Engineer: The target is a DUF5063 domain-containing protein from Bacteroidota: MKKRDIDEIIYDKNVIEFLTVAVNFCSYLEAEEKLSRSEWIDKMLKILPLMYMKASMLPDTIETFEEPPAPFVREEDYARVAYTISEIMGEEDVYLDVFMDEMKYSERPISATVSENIADIYQDVRNFVSVYQMELTEQMQSAINICTVNFRTYWGQKLVNVLRPLHSIKSREFENEDYDDFLNMEDSWD

The starting design is a 64-residue minibinder: MRVDSDEELREVAREFRKFVKLLNELLDDDSFSIEPLSIGDVIFFLLRHGNKYILVRARRRRRR

In silico complex, binder last:
């Protein structure tokens, strides 16, 4: 199999498409204007699965001898994103996680938070975006490798896990709207 | 990514515009765009979101 040139890897169609999705993901999390919970969940339930798909399509990287890029996301940036999500989610932020390795040794599910799970994804994804945003060409292959490894071994599972509580909330909102419509219809008849 | 001609660049740009359009429709958000730029023999894609942007470099294939 012919090895690809470095430029073919760092500007691969799938890398640019992943970057595009990643920029949108980070932008929603960094926005100063808060979306309602329903609007935010709706966007997350669309962008998170798409980001998972594009992350799984990232190309194999060639060996690199350079230091990894310096982290872009600071503790205060992580905390701001986590706090914003915790405020949007409110009491729904905590959920029971059934796919952590700790579950293999426990009779009880382990609690997790949507805010921390998404902030963990944000940290790695935002670091990746920063390499391209600052045009750090010599570090782009390393950034792809780091993001791919972290996706496979770390935040990919967090992404899948968080979809369940978000979907559950959306399902309950649909059911509640039907119940409320039914009550309003009966009141209207009377 | 390497392109050999202006026609290939336009086709690549068309593909990325389709992806961005699909994404904007999916998210009901028109604030994101992608545009190709050519400066000399170096090609870029400008990813815009509101007032922020990312410049993604794509190079022409070098001739010998």
């Amino acid at each position: 199999m012919k090895k690809r040139d470095i430029d073919e890897i760092i500007y691969d169609k799938n890398v640019i498409e992943f970057l595009t999705v990643a920029v949108n993901f980070c932008s929603y999390l960094e926005a100063e204007e808060k979306l309602s919970r329903s609007e935010w969940i709706d966007k997350m339930l669309k962008i998170l699965p798409l980001m998972y798909m594009k992350a799984s399509m990232l190309p194999d990287t060639i060996e690199t001898f350079e230091e990894p890029p310096a982290p872009f996301v600071r503790e205060e940036d992580y905390a701001r994103v986590a706090y914003t999500i915790s405020e949007i989610m409110g009491e729904e932020d905590v959920y029971l996680d059934v796919f952590m390795d700790e579950m293999k040794y426990s009779e009880r599910p382990i609690s997790a938070t949507v805010s921390e799970n998404i902030a963990d994804i944000y940290q790695d994804v935002r670091n990746f975006v920063s390499v391209y945003q600052m045009e750090l060409t010599e570090q782009m292959q390393s950034a792809i490798n780091i993001c791919t490894v972290n996706f496979r071994t770390y935040w990919g599972q967090k992404l899948v896990n968080v979809l369940r509580p978000l979907h559950s909330i959306k399902s309950r909102e649909f059911e509640n709207e039907d119940y409320d419509d039914f009550l309003n219809m009966e009141d209207s008849w009377d | 990514m390497r392109v050999d001609s202006d026609e290939e660049l336009r086709e690549v740009a068309r593909e990325f515009r389709k992806f961005v359009k699909l994404l904007n429709e999916l998210l009901d958000d028109d604030s994101f765009s992608i545009e190709p730029l050519s400066i000399g023999d170096v090609i870029f894609f400008l990813l815009r979101h509101g007032n922020k942007y990312i410049l993604v470099r794509a190079r022409r294939r070098r001739r010998r």

How does it sit?

Analyst: All structures and outcomes here are computed predictions of the interface, not measurements. The binder's helix lays F16, F19, L23 and L27 across target helices, covering I16, E17, T20, V21, N24, Y28 and I47. Binder loop residue F32 rests on target V23 and N24. From the binder's strands, H49 hydrogen-bonds to target S27, while R2 and R59 form salt bridges with target D7.

Engineer: Does the F32→L mutant enhance binding?

Analyst: No, predicted binding is essentially unaltered, so it is not kept. The smaller loop side chain trades target V23 and N24 for T20, and binder L23 moves from target N24 to V21 and L50. The gains and losses may cancel.

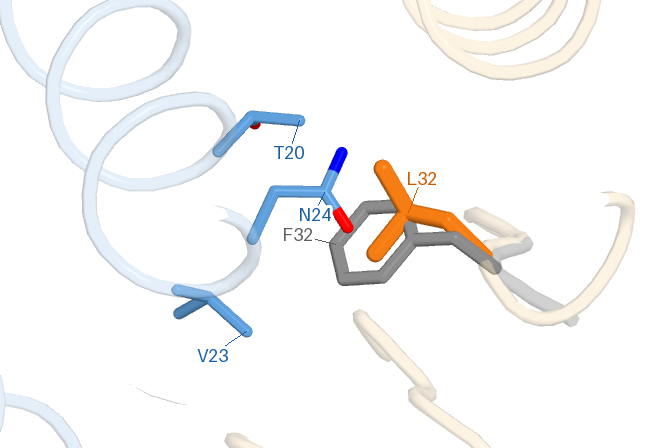
F32→L near target T20, V23 and N24, with the old side chain gray, the new one orange and target residues blue. The close-ups each come from a single predicted structure, whose polar contacts are dashed; only those that persist from model to model count as bonds in the text.

Engineer: Does R2→Y/F19→R/R59→K strengthen binding?

Analyst: No, modelled binding gets weaker. No reliable pose emerges, so any explanation is tentative. Tyrosine cannot keep the salt bridge to target D7, and arginine brings charge where a ring covered target T20 and V21.

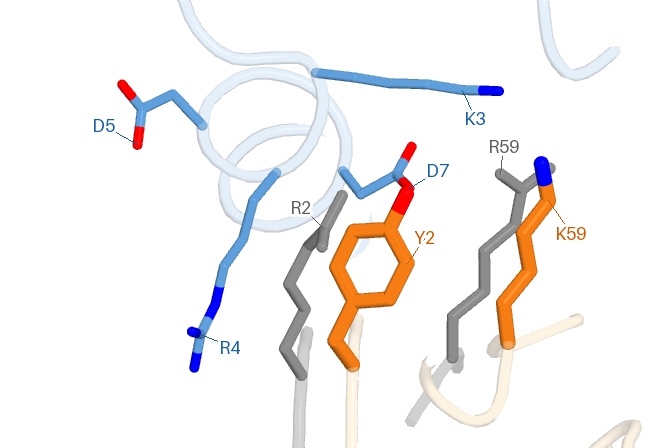
R2→Y and R59→K with target K3, R4, D5 and D7.

Engineer: Does F16→L/L26→V/Y53→W give better affinity than the starting design?

Analyst: No, predicted affinity is about equal. On the helix, leucine still meets target I16 and E17, and valine keeps the backbone hydrogen bond to target K46. Binder position 53 has no lasting contact either way.

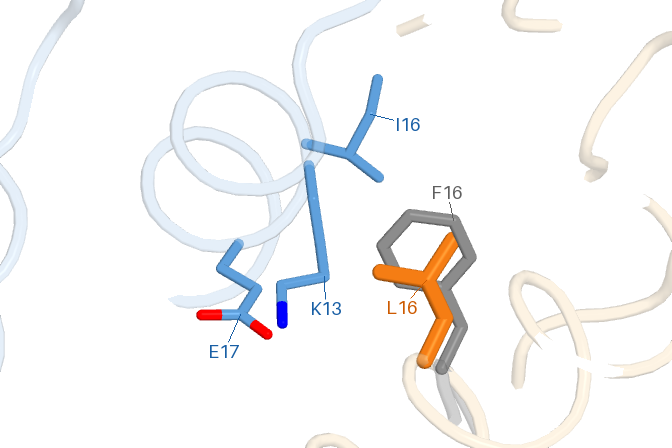
F16→L beside target K13, I16 and E17.

Engineer: What does L47→G/L55→A/R57→K do to affinity?

Analyst: It lowers predicted affinity, and the starting design remains the current lead. These strand residues only grazed target T20, E135 and Y11, and the mutant cannot be placed with confidence. Glycine and alanine may destabilize the binder's sheet.

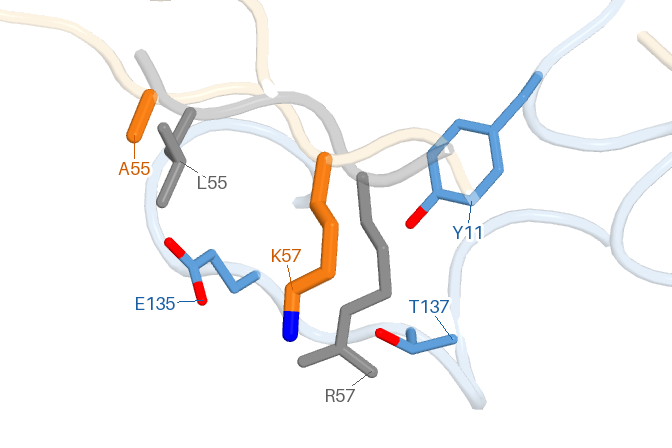
R57→K and L55→A with target Y11, E135 and T137.

Engineer: Does L27→M/R57→K/R59→Q enhance binding?

Analyst: Yes, it enhances predicted binding and becomes the current lead. Methionine keeps leucine's contacts with target Y28, K43 and I47, lysine still skims target Y11, and glutamine gives up the salt bridge to target D7. These contacts do not explain the gain.

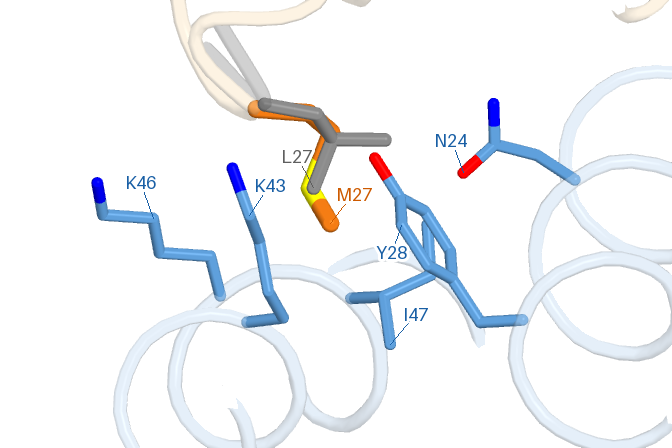
L27→M among target N24, Y28, K43, K46 and I47.

Engineer: Does F32→L strengthen binding on this background?

Analyst: Yes, modelled binding strengthens, and it is carried forward. The loop residue keeps target T20 and exchanges V23 for N24. Binder L23 and L47 also settle onto target T20, so leucine may let its neighbors fit closer. The same substitution was neutral earlier, so its value depends on the surrounding sequence.

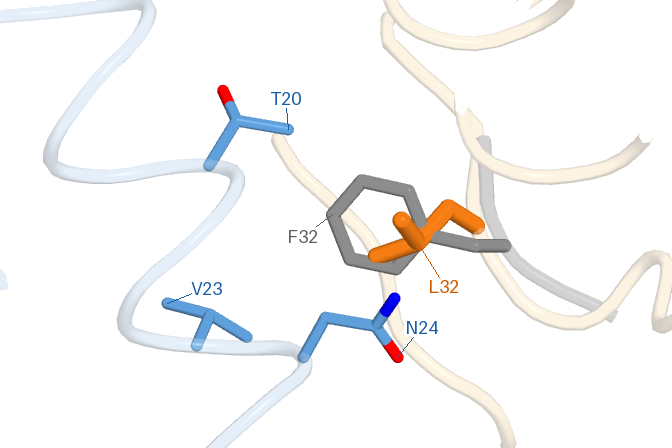
F32→L beside target T20, V23 and N24.

Engineer: Does V20→T/L32→G/K57→T give better affinity than the current lead?

Analyst: No, predicted affinity is far poorer, with no dependable pose. Glycine removes the side chain that lay on target T20 and N24, a plausible cost. However, threonine also replaces a helix valine near target T20 and a lysine resting on target Y11.

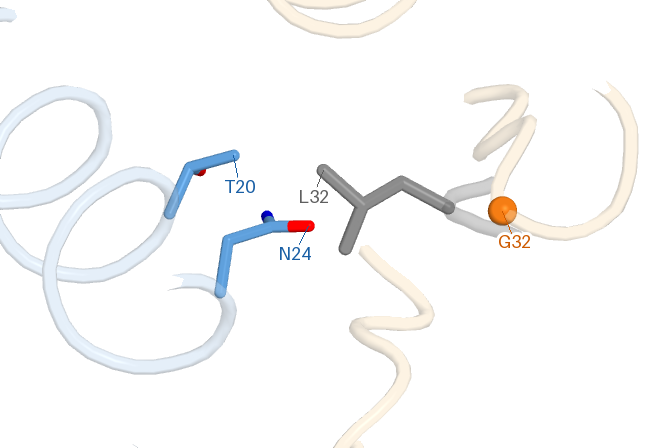
L32→G with target T20 and N24.

Engineer: What does L23→N do to affinity?

Analyst: It lowers computed affinity. This helix leucine lay against target T20, V21 and L50, whereas asparagine makes a backbone hydrogen bond with target N24. A polar amide is probably costly to strip of water beside that largely nonpolar patch.

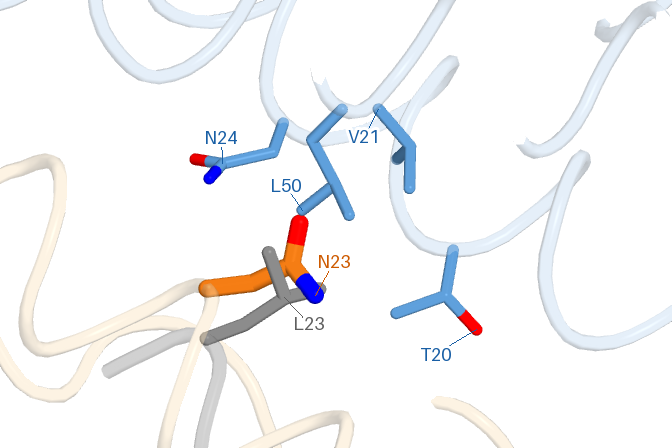
L23→N among target T20, V21, N24 and L50.

Engineer: Does the H49→D mutant enhance binding?

Analyst: Yes, it enhances predicted binding and joins the current lead. On its strand, aspartate keeps the hydrogen bond to target S27, adds another to N24 and touches V23. A short carboxylate seems well suited to these neighboring hydroxyl and amide donors.

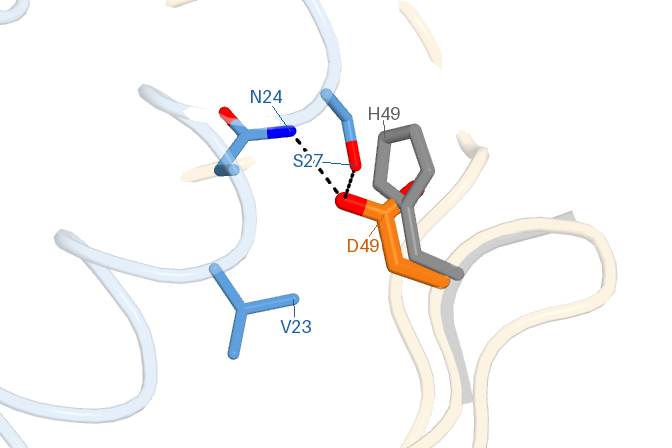
H49→D beside target V23, N24 and S27.

Engineer: Does F19→M strengthen binding?

Analyst: No, modelled binding gets far weaker. Methionine still reaches target E17 and T20 but leaves V21 for K54, and binder R2 loses its salt bridge to target D7. A flexible chain probably cannot fill this spot as the broad, rigid ring does.

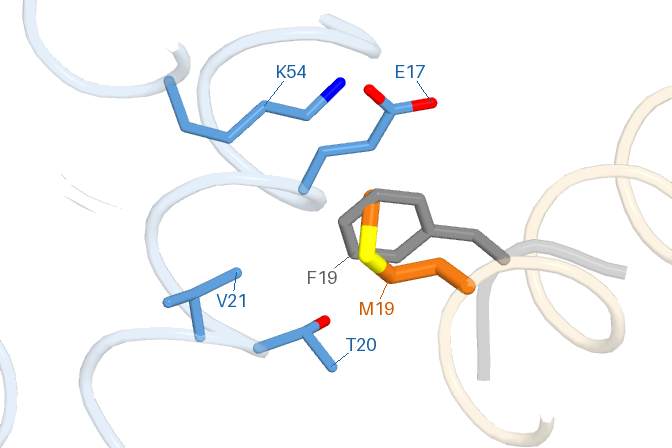
F19→M with target E17, T20, V21 and K54.

Engineer: Does L47→R/K52→L/I54→V give better affinity than the current lead?

Analyst: No, expected affinity is poorer. Arginine loses leucine's hold on target T20, position 52 loses its salt bridge to target E30, and valine retains target L19 but not Y132 or Q133. Binder D49 also loses its bond to target S27. Any of these strand changes could contribute.

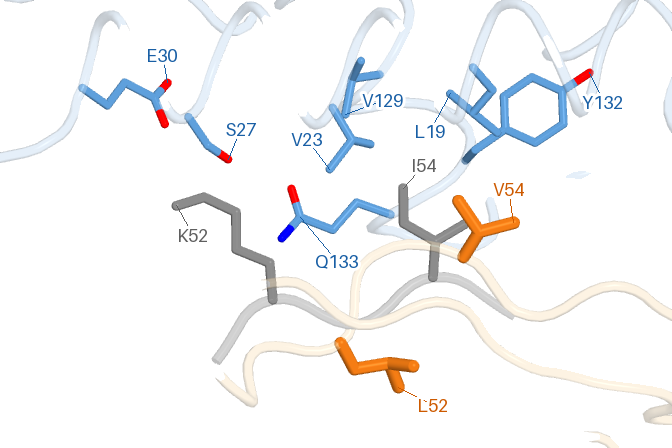
I54→V and K52→L near target L19, E30, Y132 and Q133.

Engineer: What does K52→I do to affinity?

Analyst: It raises predicted affinity and is kept. The salt bridge to target E30 gives way to packing against target V23, C26 and R126. Covering that surface with a branched nonpolar side chain, which also suits a strand, appears to be worth more than the charge pair.

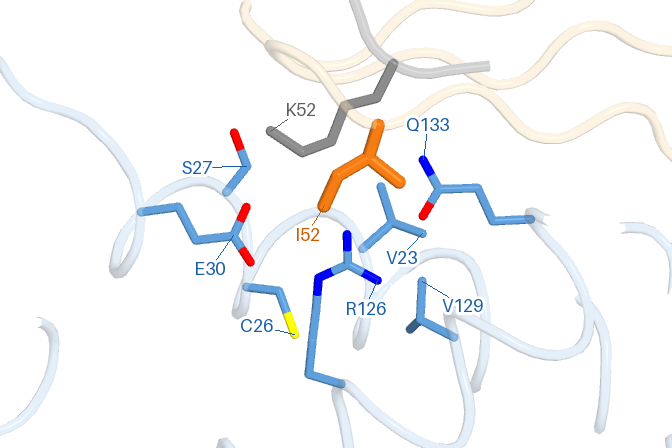
K52→I among target V23, C26, E30 and R126.

Engineer: Does D29→L/N51→D/Y53→R enhance binding?

Analyst: No, it greatly reduces predicted binding. Loop position 29 still touches target Y28 but no longer hydrogen-bonds to it, and binder R61 loses a salt bridge to target E8. The other substitutions only brush target Q133. Lost polar contacts may matter, though no substitution is isolated.

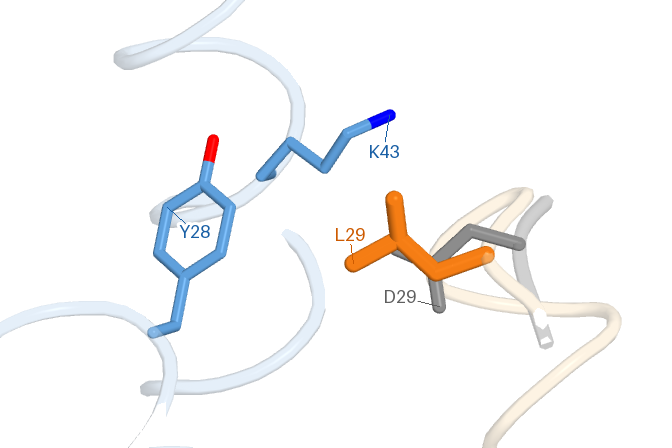
D29→L beside target Y28 and K43.

Engineer: Does F16→L/D28→N/G50→F strengthen binding?

Analyst: No, computed binding gets much weaker. The new loop phenylalanine reaches target V23, S27, R126, V129 and Q133, but the binder shifts, separating its L32 from target T20 and breaking its D49 bond to target N24. Contacts at binder positions 16 and 28 hardly change. The added bulk may displace a better arrangement.

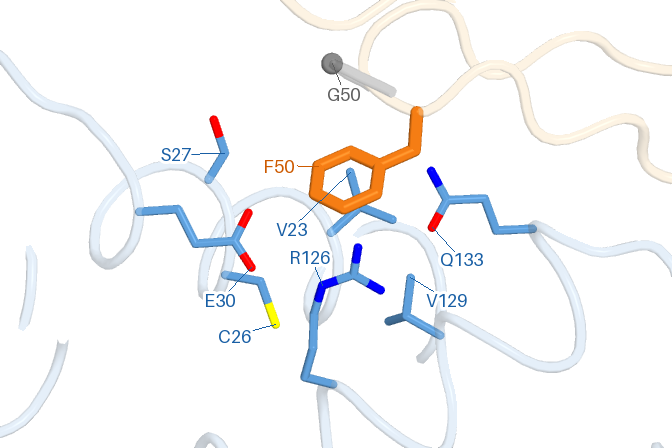
G50→F near target V23, S27, R126, V129 and Q133, with the old binder laid onto the new pose.

Engineer: Does F19→I/L23→M/L55→N give better affinity than the current lead?

Analyst: No, predicted affinity is far poorer. Isoleucine loses target E17, methionine moves off target T20 toward I47 and L50, and asparagine gains a hydrogen bond to target E135. Losing the ring is a likely cause given F19→M, although binder D29 also loses its bond to target Y28.

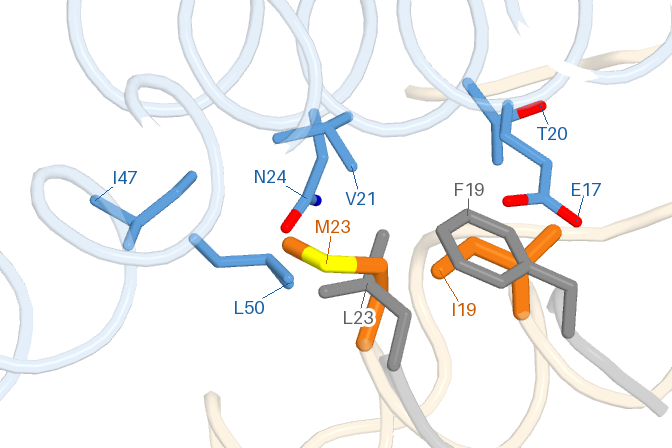
L23→M and F19→I with target E17, T20, V21, N24, I47 and L50.

Engineer: What does S33→T do to affinity?

Analyst: Nothing meaningful; modelled affinity holds steady, and the current lead stays. Neither side chain consistently touches the target from this strand position. Binder L32 loses contact with target T20 at no evident cost.

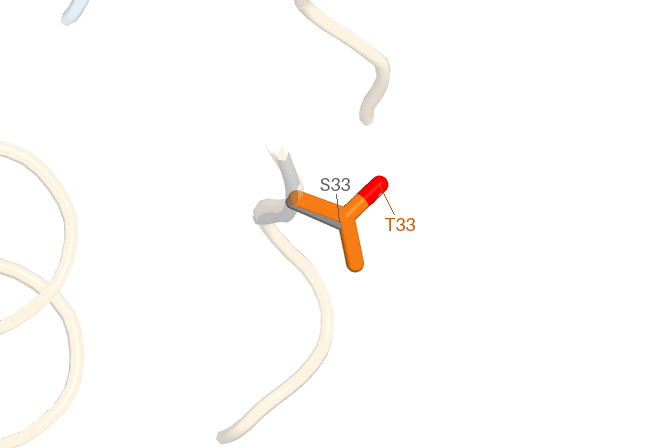
S33→T, with no target residue close enough to be drawn.

Engineer: Does F16→Y/L23→V/V56→L enhance binding?

Analyst: Yes, it enhances predicted binding and becomes the current lead. Tyrosine and leucine both stay on target I16, valine only skims target V21, N24 and L50, and binder R2 gains a backbone hydrogen bond with target D7. The contacts offer no clear explanation, but close packing at binder position 23 seems dispensable here.

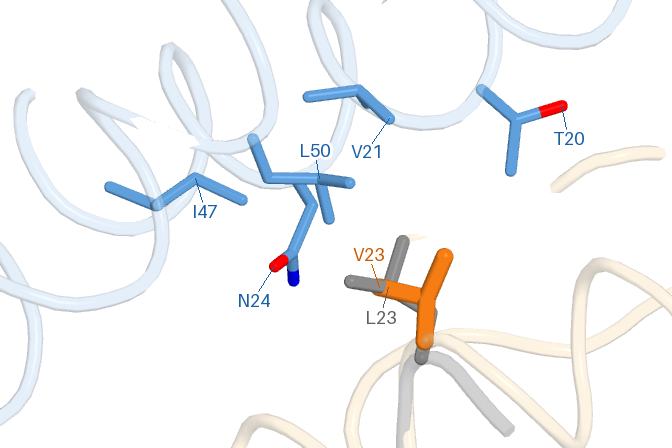
L23→V near target T20, V21, N24, I47 and L50.

Engineer: Does I54→V strengthen binding?

Analyst: No, predicted binding stays about the same, so isoleucine remains. The shorter strand residue keeps target Y132 and Q133 but releases L19 and V23. Binder L47 picks up target L19, which may compensate.

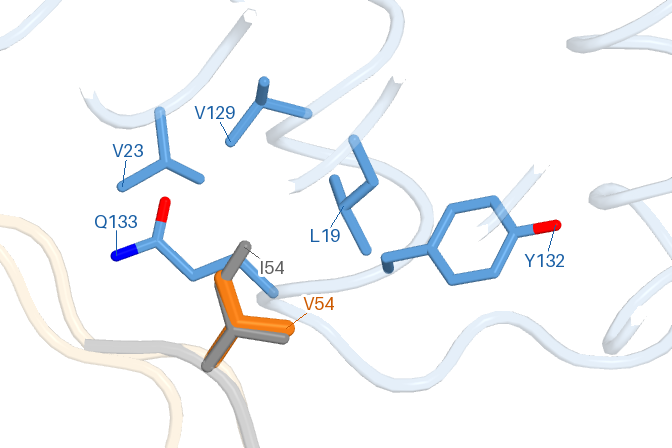
I54→V beside target L19, V23, Y132 and Q133.

Engineer: Which design is best overall?

Analyst: The one carrying F16→Y/L23→V/L27→M/F32→L/H49→D/K52→I/V56→L/R57→K/R59→Q. It is predicted to bind far better than the start, with a confidently modelled interface. Its sequence is: MRVDSDEELREVAREYRKFVKLVNELMDDDSLSIEPLSIGDVIFFLLRDGNIYILLKAQRRRRR

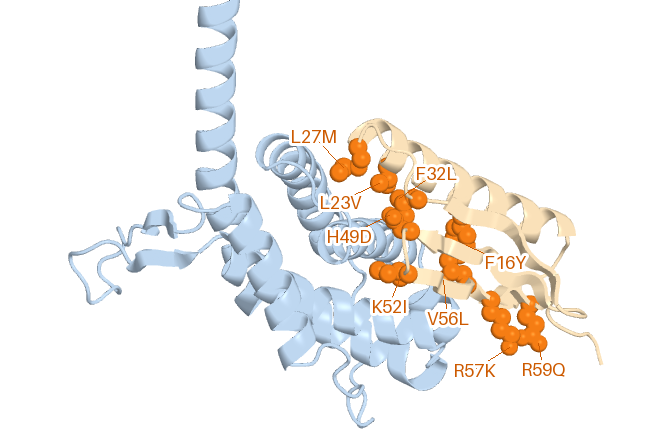
The whole final complex, with the target pale blue, the binder pale orange and side chains that differ from the start as orange spheres.

Engineer: What does this target want from a binder?

Analyst: The predictions favor nonpolar cover along the target helix from I16 to C26. The clearest preferences are binder phenylalanine 19 over target E17, T20 and V21, isoleucine 52 over target V23 and C26, and, depending on background, leucine 32 by target T20 and N24. Binder Y16, M27, L47, I54 and L56 extend that cover, with some latitude in size at 16 and 54.

They also favor well-placed hydrogen-bond acceptors: aspartate 49 for target N24 and S27, and probably aspartate 29 for target Y28 and K43. They disfavor removing the ring at binder position 19 or putting asparagine at 23. With less certainty, because other substitutions came along, they argue against glycine at 32 or 47 and a bulky side chain at 50.